# Reshaping a nanobody against a staphylococcal YokE-like protein

The surface this nanobody covers is mostly beta strand, rich in aromatic side chains and bordered by loops and helices that carry acidic residues. It belongs to a YokE-like PH domain-containing protein from Staphylococcus.

Target sequence: MILDRINPDDLFPTEHIETSVLGIMPYQMKDMTKRFEAAYVATNERLILNVDMDGQFYYRNIQFSEIKGIKTIDNALEITFDYGVFTLEESDADKVKAMSEYLHSKI

Starting nanobody: QVQLQESGGGLVQPGGSLRLSCAASGSTVSDNTVGWYRQAPGKQREPVAISSPFFEPDYAEPVKGRFTISRDNAQNKVYLQMNSLKPEDTAVYYCWLLRLNSVRDSWGQGTQVTVSS

Predicted complex (target, then binder):
């Protein structure tokens, strides 16, 4: 399975992927920071976070109204929600920029 | 097909407590992401608490320290303990489940929580 692709059968009939960005998501555990392969996938309906958990995809469906902030630094995309901050690092800078621009147009 | 049934809502005074319960069938809570969303009148549905198998629970900022999500894997149930309730917590609360490897989520019918003097 590819992180930045979504099974078309799981999308709504009028839903399509607009842009996506792959990267590494650091996640603070109790005594260490783990690094997960992850993607943000933006559709015309929602933002989807996909995290690769040892070959299993953990998804999060995110309404655009949940986005409280977007910060970009070259190859990193930081998105702030009421419930936390989830950052992709080591990403393609053009994809980061495209995602940021798209999400700003939706919020 | 996943089915979710909430219970435990009601009318409570500010400062009170309620415990919401969600019975799941057609899928297990143990391996999946589960949570609670709420929708106040005239507002969009918003996440309240989300529990995944691999991460610590996520809580919306307004409920941190007051609400606690938990699971009973043996009974296939999800709970939301709501303490120090405020009028702003008035909403319909929905149980939510998302299976691994899918972006298609399942929703309960909702249970009304009303916090009023």
């Amino acid at each position: 399975m590819i992180l930045d692709r979504i099974n078309p059968d799981d999308l709504f009939p009028t839903e399509h992927i607009e842009t996506s960005v792959l990267g590494i998501m650091p996640y603070q555990m109790k005594d260490m920071t783990k690094r997960f392969e992850a993607a943000y996938v933006a559709t015309n309906e929602r933002l989807i976070l996909n995290v690769d958990m040892d070959g299993q995809f953990y998804y999060r469906n995110i309404q655009f109204s949940e986005i409280k902030g977007i910060k970009t630094i070259d190859n990193a995309l930081e998105i702030t929600f009421d419930y936390g901050v989830f950052t992709l690092e080591e990403s393609d800078a053009d994809k980061v920029k495209a995602m940021s621009e798209y999400l700003h147009s939706k919020i | 097909q996943v089915q979710l049934q909430e219970s435990g809502g009601g009318l409570v005074q500010p400062g009170g407590s309620l415990r919401l319960s969600c019975a799941a069938s057609g899928s297990t809570v143990s391996d999946n992401t589960v949570g609670w969303y709420r929708q106040a009148p005239g507002k969009q549905r918003e996440p309240v608490a989300i529990s995944s198998p691999f991460f610590e629970p996520d809580y919306a900022e307004p409920v941190k320290g007051r609400f606690t999500i938990s699971r009973d894997n043996a009974q296939n149930k999800v709970y939301l303990q709501m303490n120090s309730l405020k009028p702003e917590d008035t909403a319909v609360y929905y149980c939510w489940l998302l299976r691994l490897n899918s972006v298609r989520d399942s929703w309960g019918q909702g249970t009304q929580v009303t916090v009023s003097s």

All structures and outcomes here come from computation, with nothing measured at the bench. Each design is built on the running best and compared with it.

## 1. What does F55Y do?

In the binder's CDR2 loop, Phe55 rests against target Tyr27, Phe36, Met53 and Tyr58.

Result: The change is predicted to be severely damaging. Tyr55 keeps target Tyr27 and Met53 and adds Met29, but loses Phe36 and Tyr58. Its hydroxyl may push the ring out of this aromatic cluster.

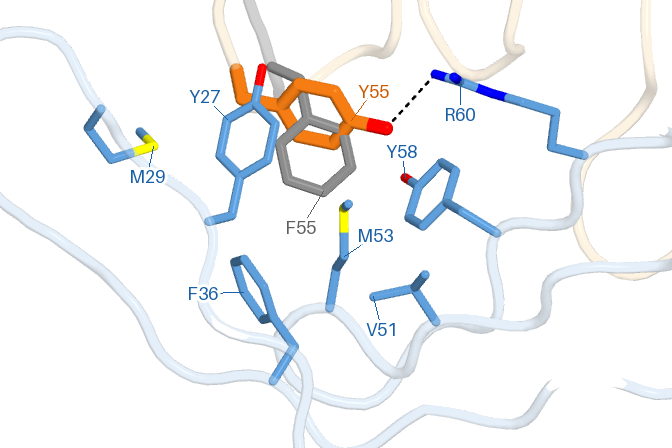
F55Y near target Tyr27, Met29, Phe36, Met53 and Tyr58, with the old side chain gray, the new one orange and the target blue. Only one of the repeated predictions is pictured each time, with dashes for its possible hydrogen bonds; the text counts only contacts that most of the models share.

## 2. How does T33Q fare?

The binder's Thr33, in CDR1, leans on target Tyr58.

Result: The modelled interface improves, making this the running best. Gln33 keeps that contact and hydrogen-bonds to the backbone of target Tyr59, which the shorter threonine probably cannot reach.

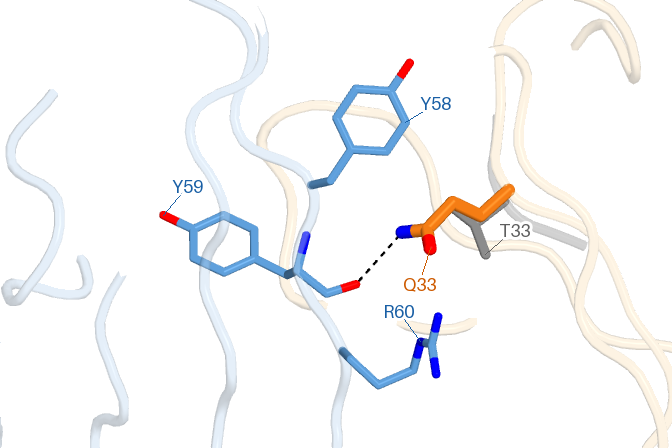
T33Q beside target Tyr58, Tyr59 and Arg60.

## 3. What about P53V, L100V and S102G together?

Binder Pro53 (CDR2) and Leu100 (CDR3) both contact target Tyr58, while binder Ser102 (CDR3) only grazes target Tyr59.

Result: The trio is predicted to diminish binding sharply. Both valines still meet target Tyr58, and Val100 adds target Gln56, but binder Val103 loses target Ile48. No single change can be blamed.

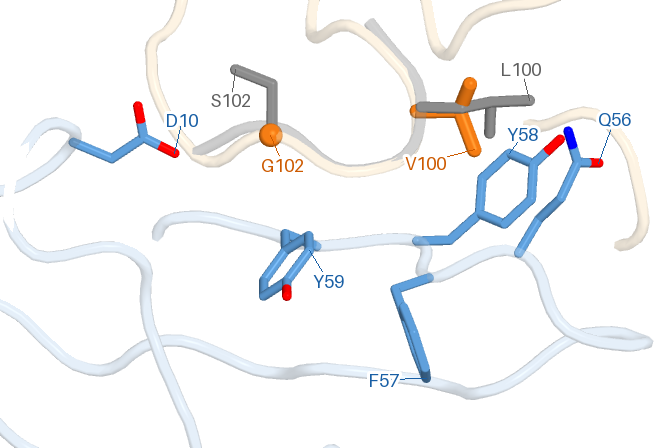
L100V and S102G with target Gln56, Phe57, Tyr58 and Tyr59.

## 4. What follows from S102Y?

A large ring replaces the binder's Ser102, which lies at the fringe of target Tyr59.

Result: The modelled interface deteriorates badly. Tyr102 hardly engages the target. Binder Arg104 and Asp105 gain contacts, but binder Asn101 loses its hydrogen bond to target Gln56, and binder Val103 leaves target Ile48. The extra bulk may shift CDR3.

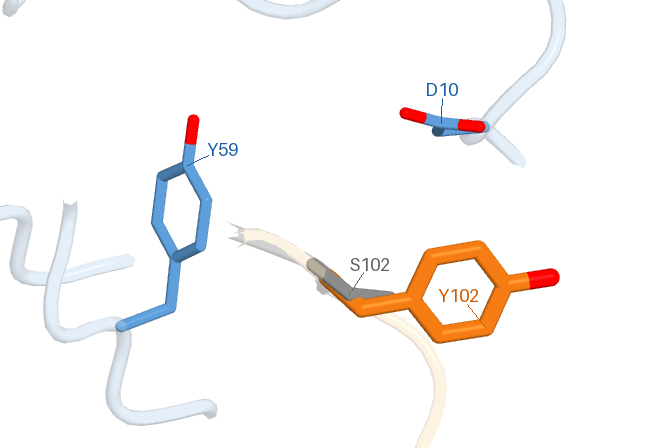
S102Y near target Asp10 and Tyr59.

## 5. What happens with L100G?

This removes the side chain of binder Leu100, which lies against target Tyr58.

Result: The change is predicted to be highly damaging, and no reliable bound arrangement emerges. Glycine offers little packing surface and may leave the loop too flexible.

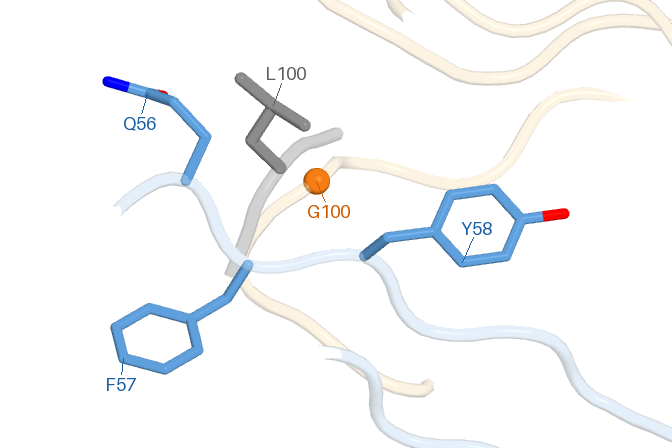
L100G beside target Gln56, Phe57 and Tyr58.

## 6. What happens with L100A?

The same leucine, in contact with target Tyr58, is now trimmed to a methyl group.

Result: Alanine is predicted to be advantageous and joins T33Q in the running best. Ala100 still touches target Tyr58, which gains a hydrogen bond to the backbone of binder Asp31, although binder Val103 loses target Arg46 and Ile48. A methyl may let the loops settle closer while keeping the restraint that glycine lacks.

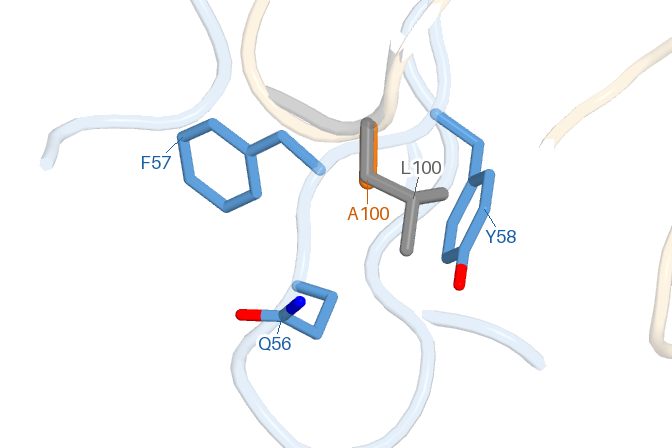
L100A beside target Gln56, Phe57 and Tyr58.

## 7. How does S102Y behave alongside Ala100?

Binder Ser102 still only brushes target Tyr59.

Result: This time tyrosine is predicted to be tolerated, and the running best stands. Tyr102 remains peripheral, but binder Asn101 now gains packing with target Gln56. Compared with design 4, the smaller residue at binder position 100 may give the loop room to adjust.

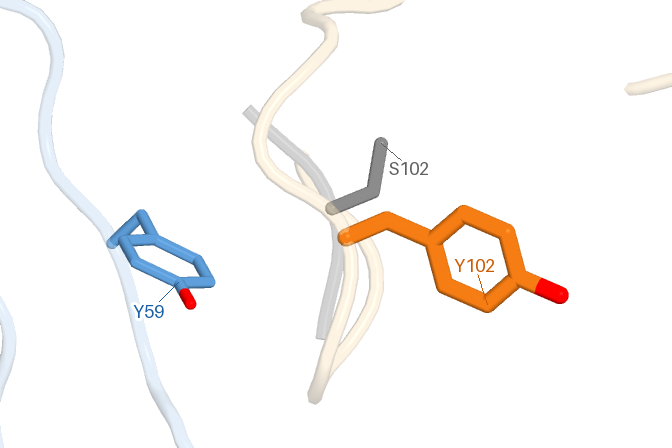
S102Y next to target Tyr59.

## 8. What do S52K, F55T and S102G do together?

Binder Ser52 (CDR2) and Ser102 skim target Arg60 and Tyr59, respectively. Binder Phe55 sits on target Tyr27 and Phe36.

Result: Predicted binding falls steeply, and the nanobody cannot be placed with confidence. Repulsion between the lysine and target Arg60, loss of the ring and a looser CDR3 could each contribute.

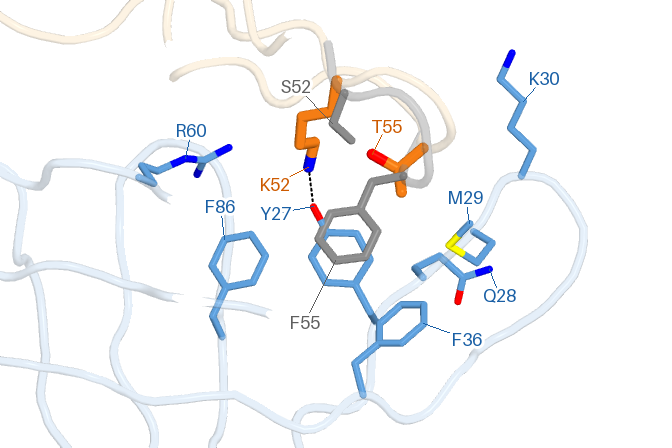
F55T and S52K near target Tyr27, Phe36 and Arg60.

## 9. What is the effect of I50S?

The binder's Ile50, in CDR2, presses against target Arg60.

Result: The modelled interface deteriorates. Ser50 hydrogen-bonds to that arginine, but binder Gln33 loses its own bond to it, and binder Asp31 loses its bond to target Tyr58. Arginine has a greasy stem as well as a charged tip, and covering the stem may be worth more here.

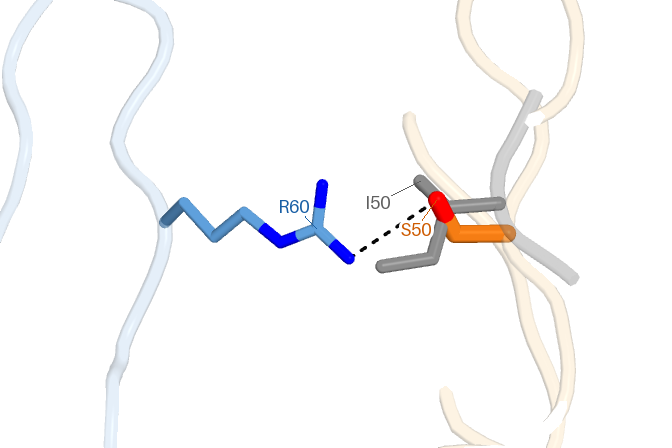
I50S next to target Arg60.

## 10. How do F54W, L98K and V103L fare?

Binder Phe54 (CDR2) contacts target Met53 and Tyr58. In CDR3, Leu98 touches target Tyr59, and Val103 nestles among target Ile6, Asp10 and Tyr59.

Result: The combination is predicted to be very damaging. Those contacts persist, and Leu103 adds target Ile48, but binder Asp31 and Gln33 each lose a hydrogen bond. Crowding or a partly buried lysine charge may be responsible, though the contacts do not settle it.

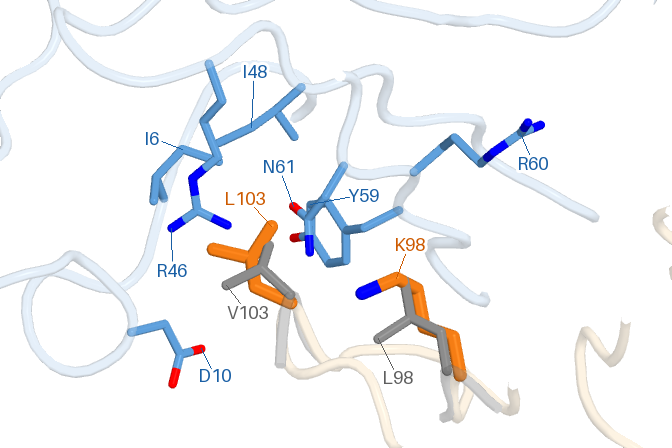
V103L and L98K among target Ile6, Asp10, Ile48 and Tyr59.

## 11. What does D58F do?

In CDR2, binder Asp58 forms a salt bridge with target Arg60 and touches target Tyr83.

Result: The change is predicted to diminish binding. Phe58 trades both partners for target Phe86, and the backbone hydrogen bond between binder Glu61 and target Asp82 disappears. The ring probably fits too awkwardly to repay these losses.

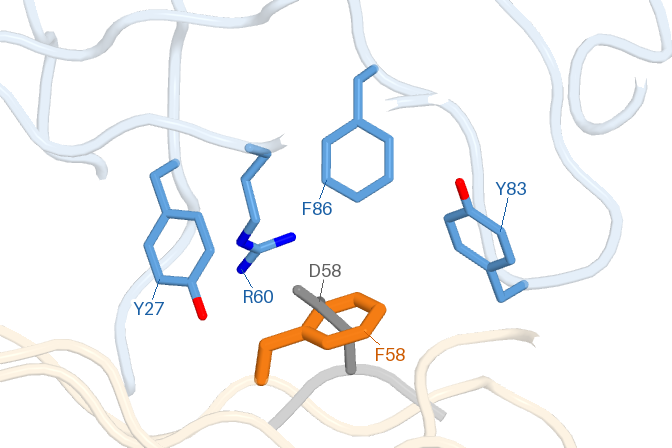
D58F with target Arg60, Tyr83 and Phe86.

## 12. What comes of I50L, S52P and Y59R?

All three lie in CDR2. Ile50 contacts target Arg60, Ser52 grazes it, and the binder's own Tyr59 scarcely reaches target Asp82 and Tyr83.

Result: The set is predicted to be tolerated, but is not carried forward. Leu50 preserves the packing on target Arg60, while Pro52 and Arg59 stay marginal. This fits the idea from design 9 that position 50 suits a nonpolar side chain.

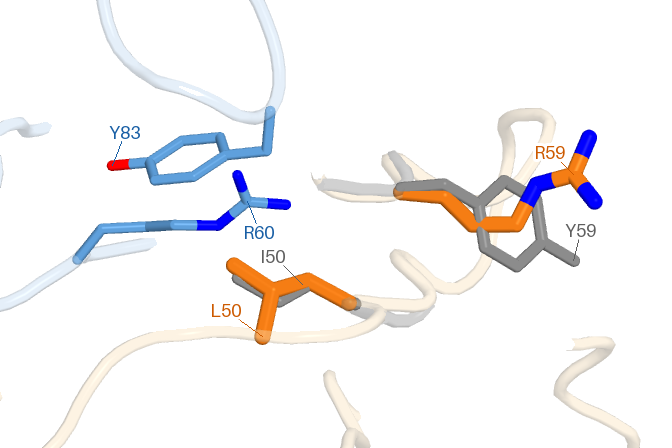
I50L and Y59R near target Arg60 and Tyr83.

## 13. What comes of F55R, D58L and S102E?

Binder Phe55 contacts target Tyr27 and Phe36, binder Asp58 pairs with target Arg60 and touches target Tyr83, and binder Ser102 skims target Tyr59.

Result: Together they are predicted to boost binding, and all three enter the running best. Arg55 lies along target Tyr27, Gln28 and Met29 and hydrogen-bonds to the Gln28 backbone. Leu58 meets target Tyr83 and Phe86, while Glu102 stays peripheral.

Binder Phe54 also gains target Tyr27 and Met29, plus a backbone hydrogen bond with target Lys30. A reseated CDR2 plausibly outweighs the lost salt bridge, but no one change can take the credit.

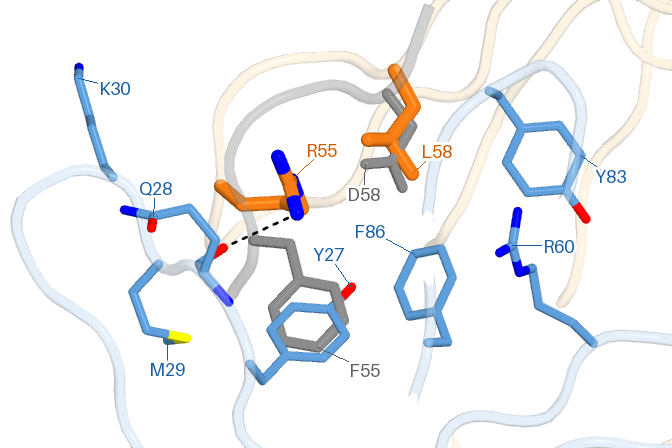
F55R and D58L with target Tyr27, Gln28, Met29, Tyr83 and Phe86.

## 14. How do R55A, L98W and V103S fare?

Binder Arg55 runs along target Tyr27 to Met29. Binder Leu98 and Val103 share target Tyr59, with the valine also touching target Ile6 and Asp10.

Result: The modelled interface deteriorates drastically, leaving no trustworthy complex to inspect. Enlarging one nonpolar CDR3 residue while making another small and polar may spoil their joint fit, though the three changes cannot be separated.

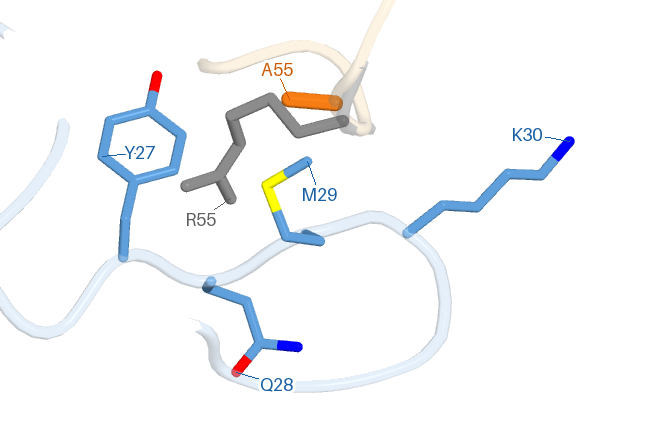
R55A, overlaid on the earlier design's pose, near target Tyr27, Gln28, Met29 and Lys30.

## 15. What is the effect of D105T?

The binder's Asp105, in CDR3, hydrogen-bonds to target Asn61.

Result: This change is predicted to be severely damaging, and the binding geometry becomes uncertain. Threonine is neutral and branches near the backbone, so it may miss the asparagine or distort the loop.

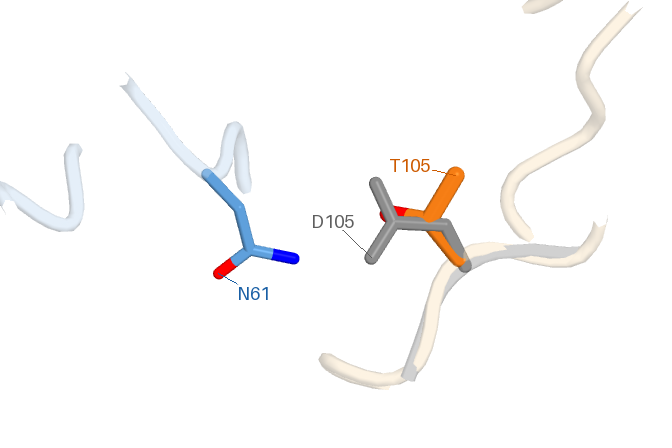
D105T, overlaid on the earlier design's pose, beside target Asn61.

## 16. What does Q33F do?

Binder Gln33 rests on target Tyr58 and bonds to the backbone of target Tyr59.

Result: Predicted binding diminishes. Phe33 contacts target Met53 and Tyr58 but cannot make the hydrogen bond, and binder Val103 and Arg104 lose contacts near the target's N-terminus. As in design 2, a polar group with enough reach seems to matter.

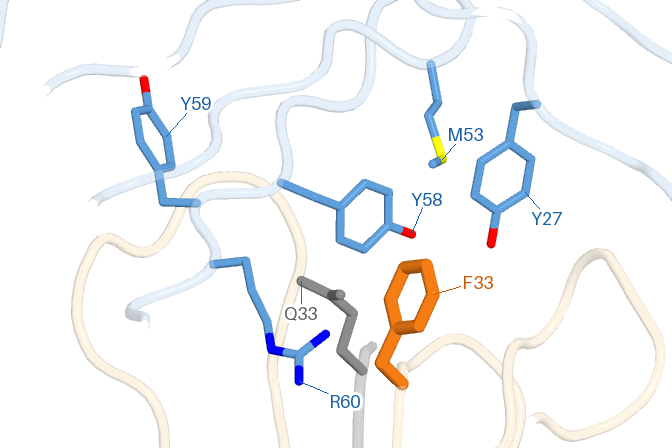
Q33F with target Met53, Tyr58 and Tyr59.

## 17. What follows from R55S?

Serine replaces binder Arg55, which spans target Tyr27, Gln28 and Met29 and bonds to the backbone there.

Result: The change is predicted to be tolerated, and the running best keeps arginine. Ser55 makes only glancing contact, while binder Gln33 regains a hydrogen bond to target Arg60. The arginine's contacts therefore seem unnecessary for the gain in design 13.

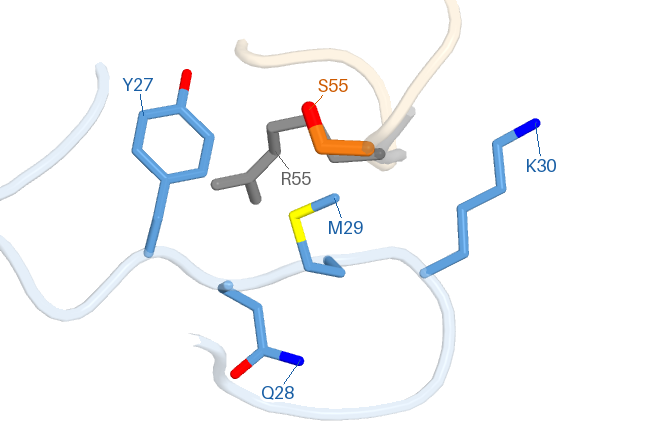
R55S near target Tyr27, Gln28, Met29 and Lys30.

## 18. What happens with L58H?

Binder Leu58 sits against target Tyr83 and Phe86.

Result: The modelled interface deteriorates. His58 keeps both neighbors and even hydrogen-bonds to the backbone of target Tyr83. Burying a polar ring may cost more than that bond returns.

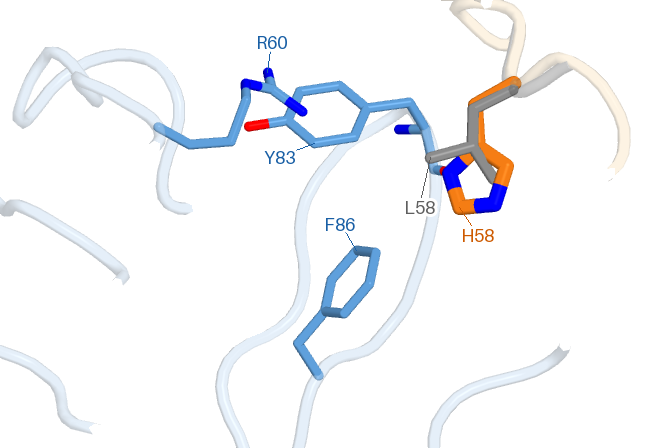
L58H with target Arg60, Tyr83 and Phe86.

## What this target wants from a binder

The overall best is design 13, which carries T33Q, F55R, D58L, L100A and S102E and is predicted to bind far better than the start.

Final sequence: QVQLQESGGGLVQPGGSLRLSCAASGSTVSDNQVGWYRQAPGKQREPVAISSPFREPLYAEPVKGRFTISRDNAQNKVYLQMNSLKPEDTAVYYCWLLRANEVRDSWGQGTQVTVSS

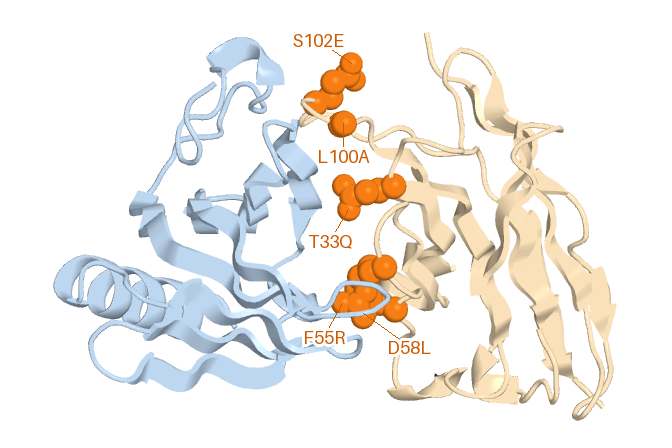
The final complex, with the target pale blue, the binder pale orange and side chains that differ from the start as orange spheres.

The modelled interface centers on the target strand from Gln56 to Asn61. Along it, the predictions favor glutamine at binder position 33 to reach the backbone, alanine at 100 against target Tyr58, and aspartate at 105 facing target Asn61. Binder Asn101, never varied, pairs with the backbone of target Phe57. Nonpolar Leu98 and Val103 in the binder also look worth keeping, although they are changed only in combinations.

In CDR2, the predictions favor an aliphatic residue at 50 and leucine at 58 against target Tyr83 and Phe86, with binder Phe54 covering the target's nearby tyrosines and methionines. The framework adds contacts through binder Gln44, Arg45, Pro47 and Glu61. Binder positions 55 and 102 depend on context: serine can replace arginine at 55, yet tyrosine there is damaging in the starting design, and tyrosine at 102 is tolerated alongside Ala100 but not Leu100.

The predictions argue against glycine at binder position 100, threonine at 105, serine at 50, phenylalanine at 33, and phenylalanine or histidine at 58. At 50 and 58, they favor nonpolar packing even over a polar replacement that makes a new hydrogen bond.